Designing a minibinder against Cas2

The target is Cas2 from a TACK group archaeon, a CRISPR-associated endoribonuclease. The binding site combines its N-terminal loop with a nearby patch made mostly of helices. The binder is a helical protein of 94 residues.

Target sequence: MFSVFYLRTLVFYDLSDDKRRSRLRDHLRSYGLRRIQYSGFIGDINPHDRHLLAIEVRKFIREERESVYIVPLCNRCVRLCKIISAKPVSIVEESEVEVV

Starting binder: GKELSLKEKVEILMMPIGPSNKEKRKEVEEAVEKGDYEKALKLLFEFAKKMGPSYLEVYKNPKLQEEVIQDAPESERPILRAGFKIFREYLASQ

Modelled complex:
Amino acid sequence: MFSVFYLRTLVFYDLSDDKRRSRLRDHLRSYGLRRIQYSGFIGDINPHDRHLLAIEVRKFIREERESVYIVPLCNRCVRLCKIISAKPVSIVEESEVEVV
Amino acid sequence: GKELSLKEKVEILMMPIGPSNKEKRKEVEEAVEKGDYEKALKLLFEFAKKMGPSYLEVYKNPKLQEEVIQDAPESERPILRAGFKIFREYLASQ
Repeated sequence: MFSVFYLRTLVFYDLSDDKRRSRLRDHLRSYGLRRIQYSGFIGDINPHDRHLLAIEVRKFIREERESVYIVPLCNRCVRLCKIISAKPVSIVEESEVEVV
Repeated sequence: GKELSLKEKVEILMMPIGPSNKEKRKEVEEAVEKGDYEKALKLLFEFAKKMGPSYLEVYKNPKLQEEVIQDAPESERPILRAGFKIFREYLASQ
């Protein structure tokens, strides 16, 4: 039931300050998002949280070239996504990203 | 009458509003499973408070609520409106 309002959402950021990056990561985790790259997070969030997150992340952007991207995916797009990773140095399963 | 039961209020709130955090959502779902809808509603409000003042402000500000609603697909808007109304009434009763 509740999953119909939740979209798999990717969040990417480019911030230049270590402290602000750390605070943003904690903020993203409070929304239930989990880290998948150095500057990338993923998780299922509802419309309320997606909109509020977009408002709140403005506070983390201080310089002209900094950005935060919030990219929701419809179910069709989630099914088409591919994750390609280097195998020799990572214990990351290709299916560990919660897709569906 | 016309007034929703605690069960109905909790069920509506949990559809589009929160929490997206799965651990917190599970706490609410456990309360619902035991039939403790008063606890479930309190948990939903406590979670909103812990997210911070910006998060809680949405529940107090109809203009911000309308922004959330208009950002959602049209089919989801009626349930979002119902959820915000329930939460506003809960806050007013505190």

All structures and outcomes here are computed, with each effect judged by comparing predicted interfaces, and nothing is measured. Each design makes one or two replacements in the template, the best binder so far. Residues belong to the binder unless marked as the target's.

With V58I in helix 4 and V68I in helix 5, is the design predicted to improve on the template?

Result: No, it is a large step backward. In the template, V58 rests against target L52, and V68 against target H48 and H51. With both isoleucines, the binder finds no reliable placement. The extra methyl groups may crowd a close fit, but neither replacement can be blamed separately.

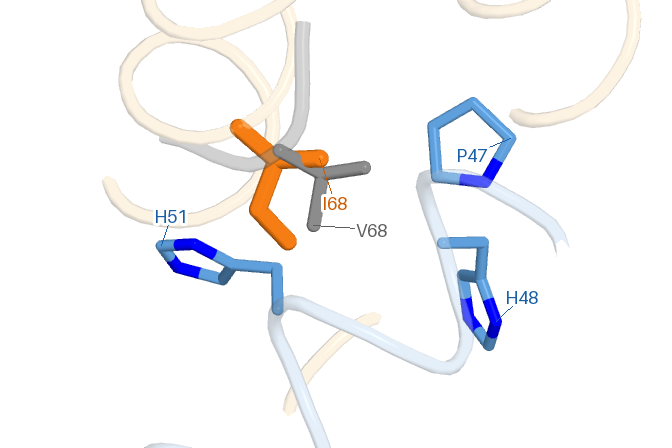
V68I overlaid on the template's pose near target P47, H48 and H51, with the old side chain gray, the new one orange and target residues blue. These views use one predicted model apiece and draw its polar contacts as dashes; the text goes by what most predictions agree on, which may be fewer bonds.

How does E29Q, in helix 2, stack up against the template on predicted binding?

Result: Far behind it. E29 only grazes target F2, yet the glutamine design has no convincing docked position. The replacement keeps the shape and removes a negative charge, so that charge may matter, though such a faint contact does not explain the loss.

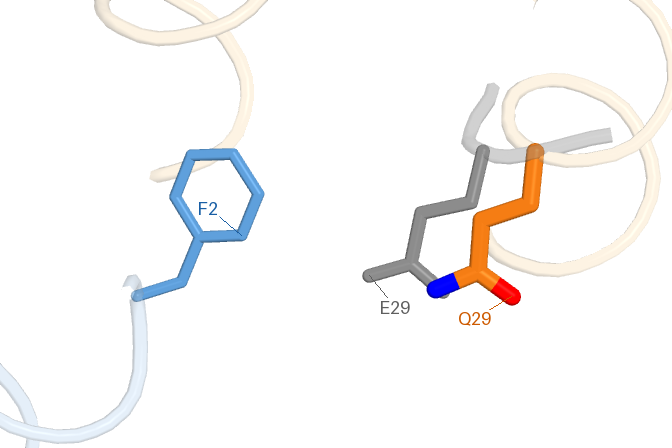
E29Q overlaid on the template's pose, beside target F2.

Would A82V, in helix 6, be expected to raise or lower binding?

Result: Lower it greatly, most likely. A82 makes no lasting contact with the target, and with valine the complex becomes uncertain. Any cause is probably indirect: valine is bulkier and less suited to a helix than alanine, and could disturb the binder's own packing.

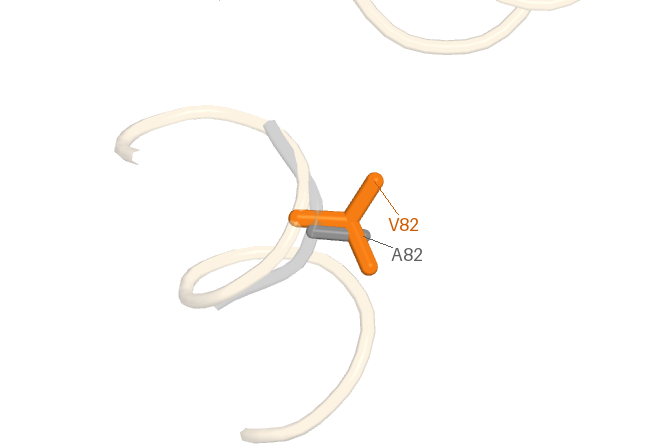
A82V overlaid on the template's pose, with no target residue close enough to draw.

Is a design with F84Y, in helix 6, expected to keep, gain or lose binding?

Result: Likely to gain a great deal. F84 lies against target H48. Tyrosine keeps that ring contact and adds a hydrogen bond to the histidine, which plausibly explains the gain. Elsewhere, V58 reaches target H48 and S20 packs against target D49, while the I17 backbone loses its hydrogen bond to target N46. F84Y enters the template.

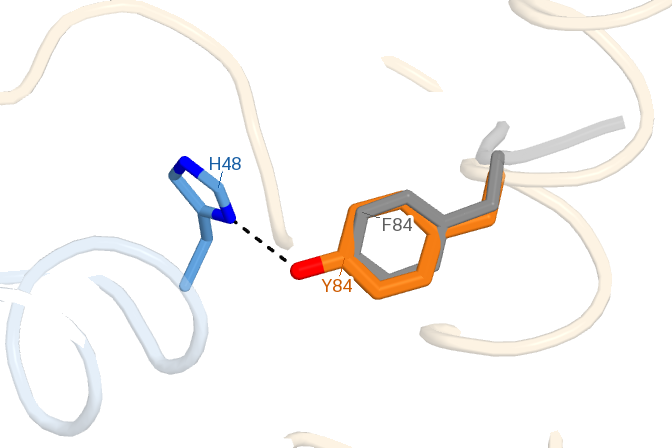
F84Y beside target H48.

Is I17L, in helix 1, expected to increase affinity for the target?

Result: Yes, an increase is expected. Both side chains pack against target H48, so the local contact does not explain the gain. Leucine branches farther from the backbone and may sit more comfortably in the helix. K22 gains a salt bridge to target E93, while backbone hydrogen bonds from P16 to target H48 and from P19 to target Y6 disappear. I17L is carried forward.

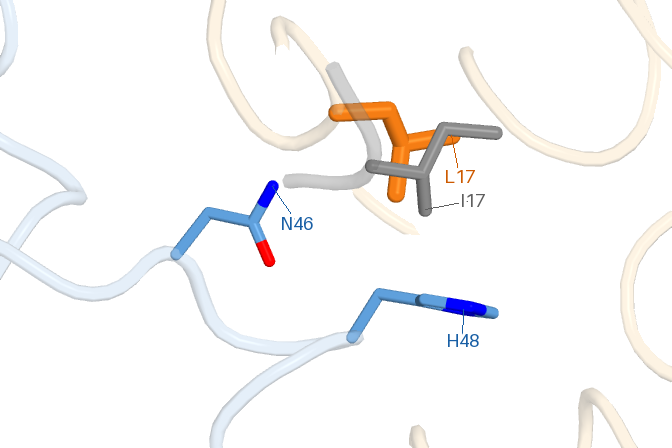
I17L near target N46 and H48.

If E76K is introduced in helix 6, does predicted binding go down?

Result: Yes, it drops sharply. E76 sits against target P47 and forms a salt bridge with target R50. Lysine gives up both, instead touching target F5 and hydrogen bonding to the backbone of target V4. D71 also stops packing against target H51. A positive charge may be unwelcome so near the target's arginine.

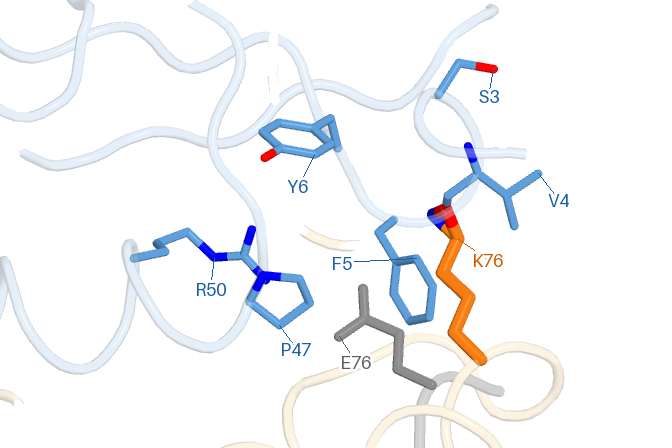
E76K among target V4, F5, P47 and R50.

Are V58F in helix 4 and D71N in helix 5 together predicted to be an improvement?

Result: No, they are a major step backward. F58 touches target H48 and L52, as valine does. D71 hydrogen bonds to and packs against target H51, whereas N71 merely brushes it and its neighbors. The binder shifts, and Y55 loses its packing with target Y31 and D49. Either the added bulk or the lost charge could be responsible.

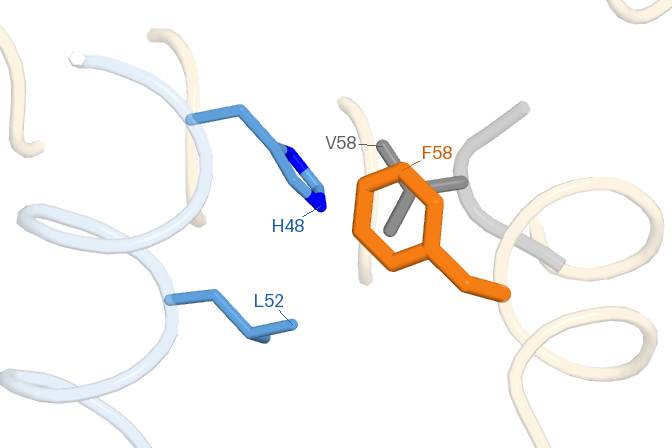
V58F beside target H48 and L52.

How does P16I, in helix 1, compare with the template on predicted binding?

Result: Roughly level. Proline only skims target F5, N46 and P47, while isoleucine packs properly against target F5 and P47. R25 also gains hydrogen bonds to target M1 and Y6. However, V58 loses its contact with target L52 and E76 its contact with target P47, so gains and losses may cancel. The template keeps P16.

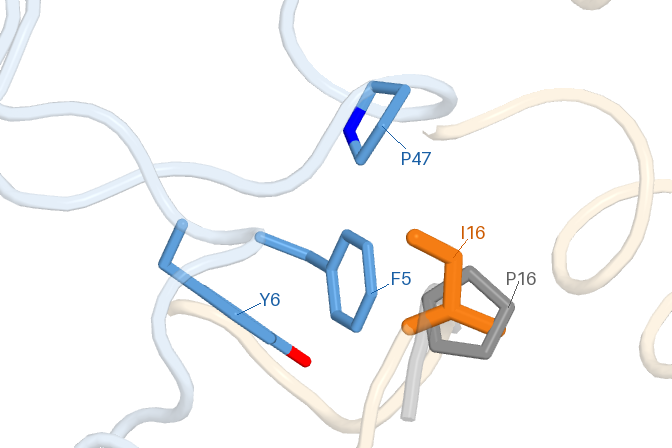
P16I near target F5, Y6 and P47.

Would M51Y in helix 3, together with I79L in helix 6, be expected to raise or lower binding?

Result: Lower it substantially, most likely. In the template, M51 lies across target S30 and Y31, and I79 meets target F5. The new design has no dependable binding pose. Both replacements reshape a hydrophobic contact, and this pairing cannot show which does the harm.

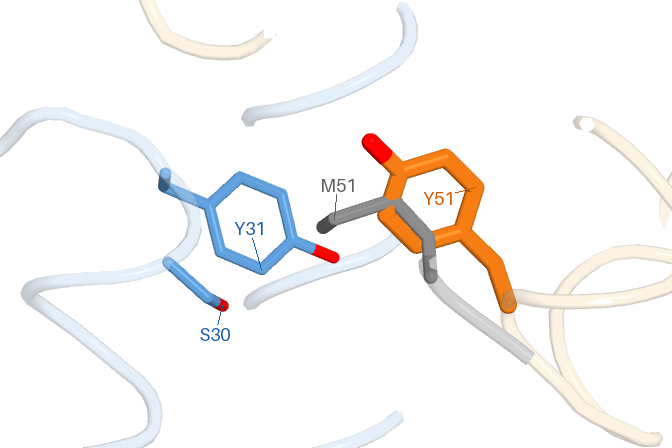
M51Y beside target S30 and Y31.

Is a design with M51H expected to keep, gain or lose binding?

Result: Likely to lose much of it. Histidine makes only glancing contact with target S30 and Y31, where methionine packs well. Y55 also loses its contact with target Y31, and V58 with target L52. A shorter, more polar ring seems a poor substitute for a flexible nonpolar chain here.

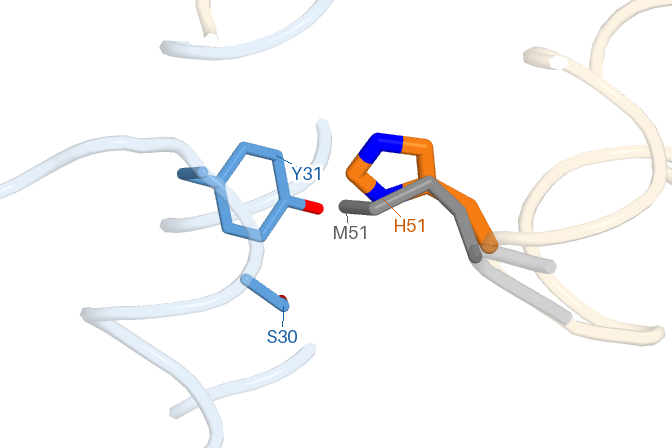
M51H beside target S30 and Y31.

Is I79F expected to increase the binder's affinity?

Result: No, a large decrease is expected. Phenylalanine touches target F5 just as isoleucine does, so that contact does not explain the drop. Y55 gains packing with target L52, but D71 loses it with target H51 and K22 with target E93. The larger ring may nudge the surrounding interface out of place.

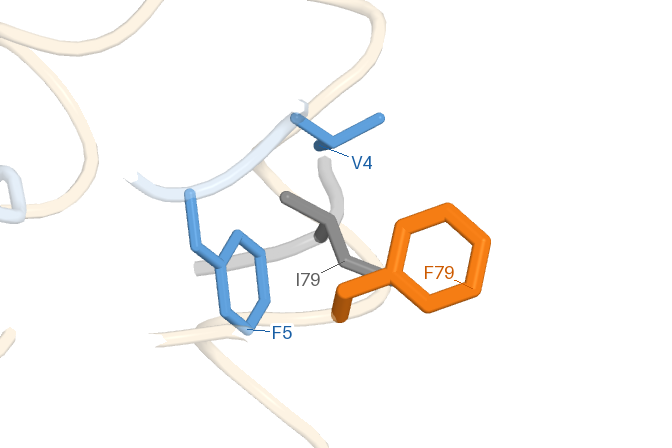
I79F near target V4 and F5.

If M51F is introduced, does predicted binding go down?

Result: Yes, it falls steeply. Methionine's fit against target S30 and Y31 gives way to a complex with no trustworthy arrangement. Phenylalanine is nonpolar, so hydrophobicity alone is apparently not enough. All three rings tried here appear in poorer designs, suggesting that the spot needs methionine's slim, adaptable shape.

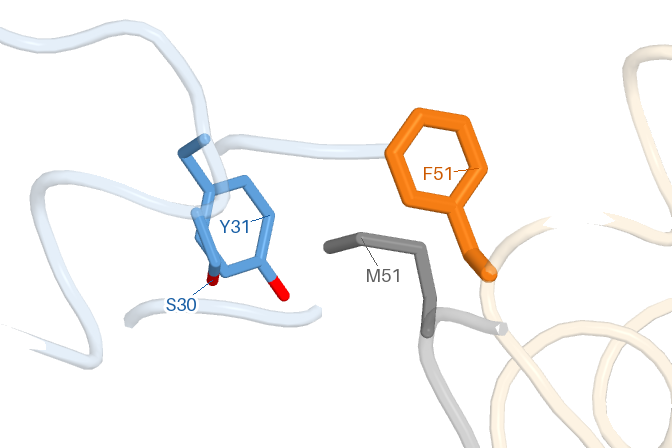
M51F beside target S30 and Y31.

Is P16I combined with E76N predicted to improve on the template?

Result: Yes, it is an improvement. I16 packs against target F5 and P47, and its backbone hydrogen bonds to target N46. N76 gives up the salt bridge with target R50 but packs against both target F5 and P47. K22 moves from target E93 to target F2, which R25 also engages.

Since P16I alone is level, E76N appears to tip the balance, at least alongside I16. The salt bridge is thus dispensable here, which suggests that lysine's earlier trouble comes from its charge or length. Both replacements join the template.

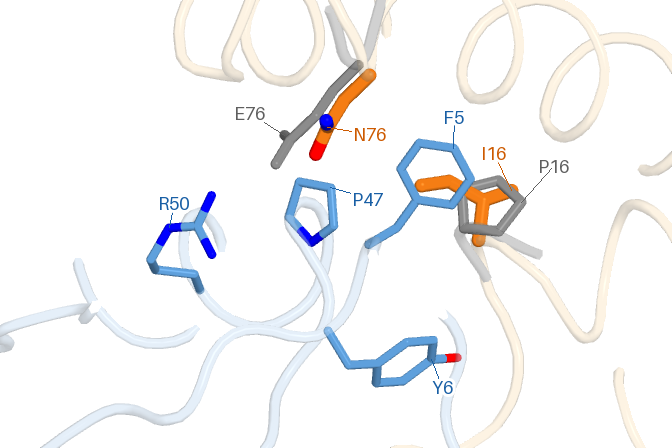
P16I and E76N among target F5, Y6, P47 and R50.

How does Y84N stack up against the template on predicted binding?

Result: A long way behind it. Y84 both packs against and hydrogen bonds to target H48, and with asparagine the binder has no well-defined position on the target. Asparagine can form hydrogen bonds, but it probably lacks the reach and broad surface of the ring.

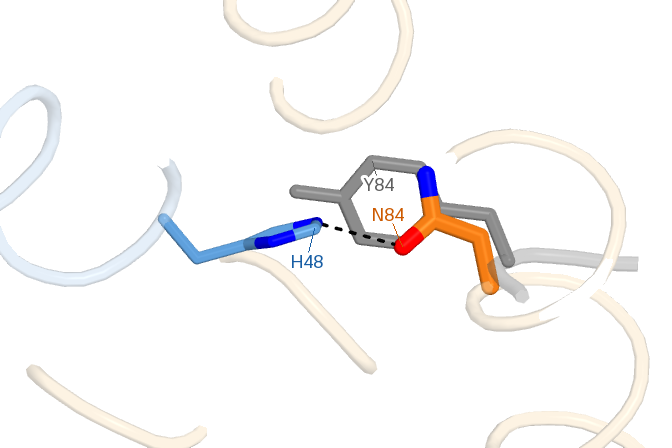
Y84N beside target H48.

Would A72R, in the loop after helix 5, be expected to raise or lower binding?

Result: Lower it, most likely. Alanine hardly reaches target P47. Arginine packs against it but brings a positive charge close to target R50, and repulsion may outweigh the added contact. Although N21 gains hydrogen bonds to the backbone of target R29 and S30, I16 loses its hold on target N46 and P47, and D71 its hydrogen bond to target H51.

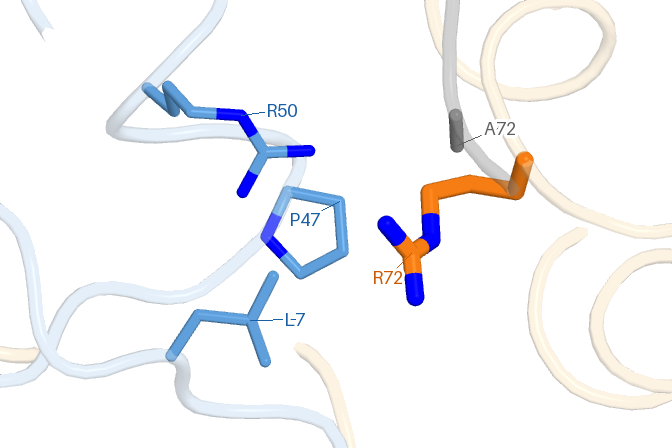
A72R near target L7, P47 and R50.

Is a design with Y84T expected to keep, gain or lose binding?

Result: Likely to lose heavily. Threonine retains a hydroxyl group but scarcely reaches target H48. Y59 forms a hydrogen bond to that histidine instead, while I16 comes away from target F5 and P47. As with asparagine, a small polar side chain seems unable to stand in for the aromatic ring.

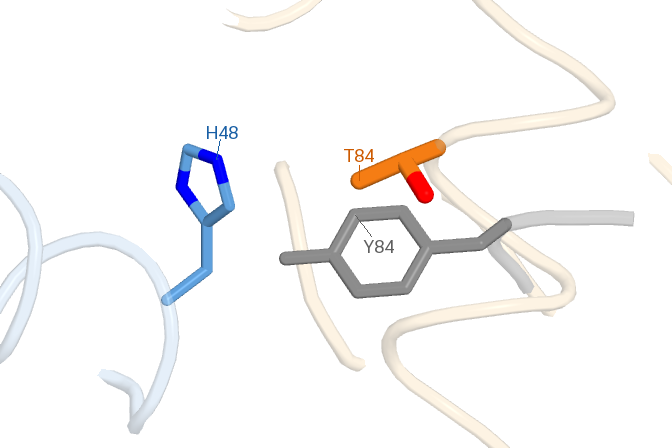
Y84T beside target H48.

Are I16G in helix 1 and E23F in helix 2 together expected to increase affinity?

Result: No, a large decrease is expected. Glycine loses isoleucine's packing against target F5 and P47 and the backbone hydrogen bond to target N46. M15 also loses its bond to target S3. Position 23 has no consistent target contact before or after. Lost packing and a looser backbone at position 16 are plausible causes, but E23F could contribute too.

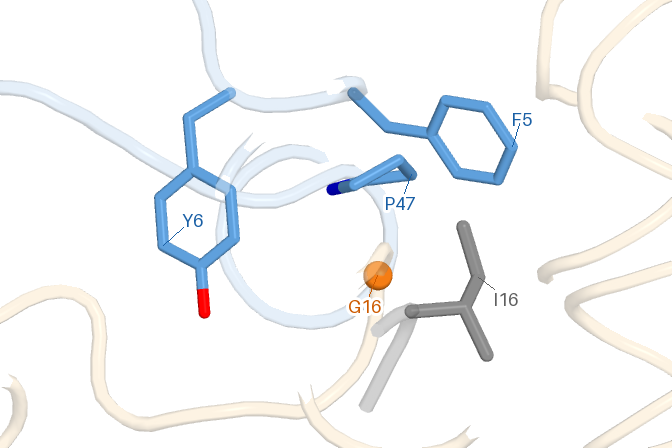
I16G near target F5, Y6 and P47.

If M15L is introduced in helix 1, does predicted binding go down?

Result: No, it holds about steady. Leucine keeps the backbone hydrogen bond to target S3 but loses methionine's packing against target F5. That contact may be expendable because I16, N76 and I79 also meet this ring in the template. M15 stays.

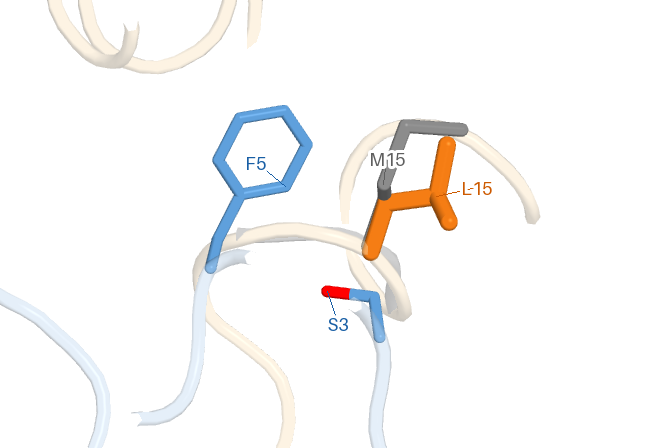
M15L near target S3 and F5.

The best design overall carries P16I, I17L, E76N and F84Y, and is predicted to bind far better than the starting binder, with a confidently modelled interface.

Final binder: GKELSLKEKVEILMMILGPSNKEKRKEVEEAVEKGDYEKALKLLFEFAKKMGPSYLEVYKNPKLQEEVIQDAPESNRPILRAGYKIFREYLASQ

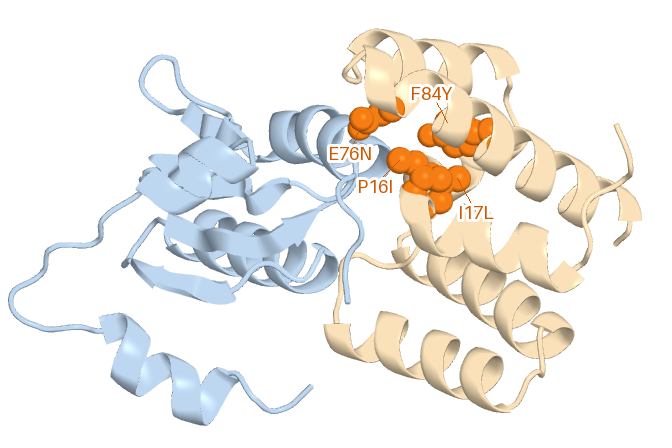
The whole final complex, with the target pale blue, the binder pale orange and the side chains that differ from the start as orange spheres.

The predictions favor a binder that surrounds target H48. Tyrosine at position 84 gives the clearest gain, offering both a ring and a hydrogen bond, and leucine is preferred to isoleucine at 17. Y55, V58, Y59 and V68 complete the packing around that histidine, while D71 holds target H51. S20 and Y55 hydrogen bond to target D49.

Target F5 and P47 are best served by isoleucine at 16 together with neutral asparagine at 76, with isoleucine at 79 also against target F5. Target S30 and Y31 favor flexible methionine at 51. K22, R25 and E29 engage the target's N-terminus, and position 15 accepts either methionine or leucine.

The predictions argue against positive charge at 72 or 76 near target R50, rings at 51 or 79, small polar side chains at 84, glutamine at 29 and valine at 82. Enlarging V58 or V68, neutralizing D71 and placing glycine at 16 also call for caution, although each is tested only alongside another replacement.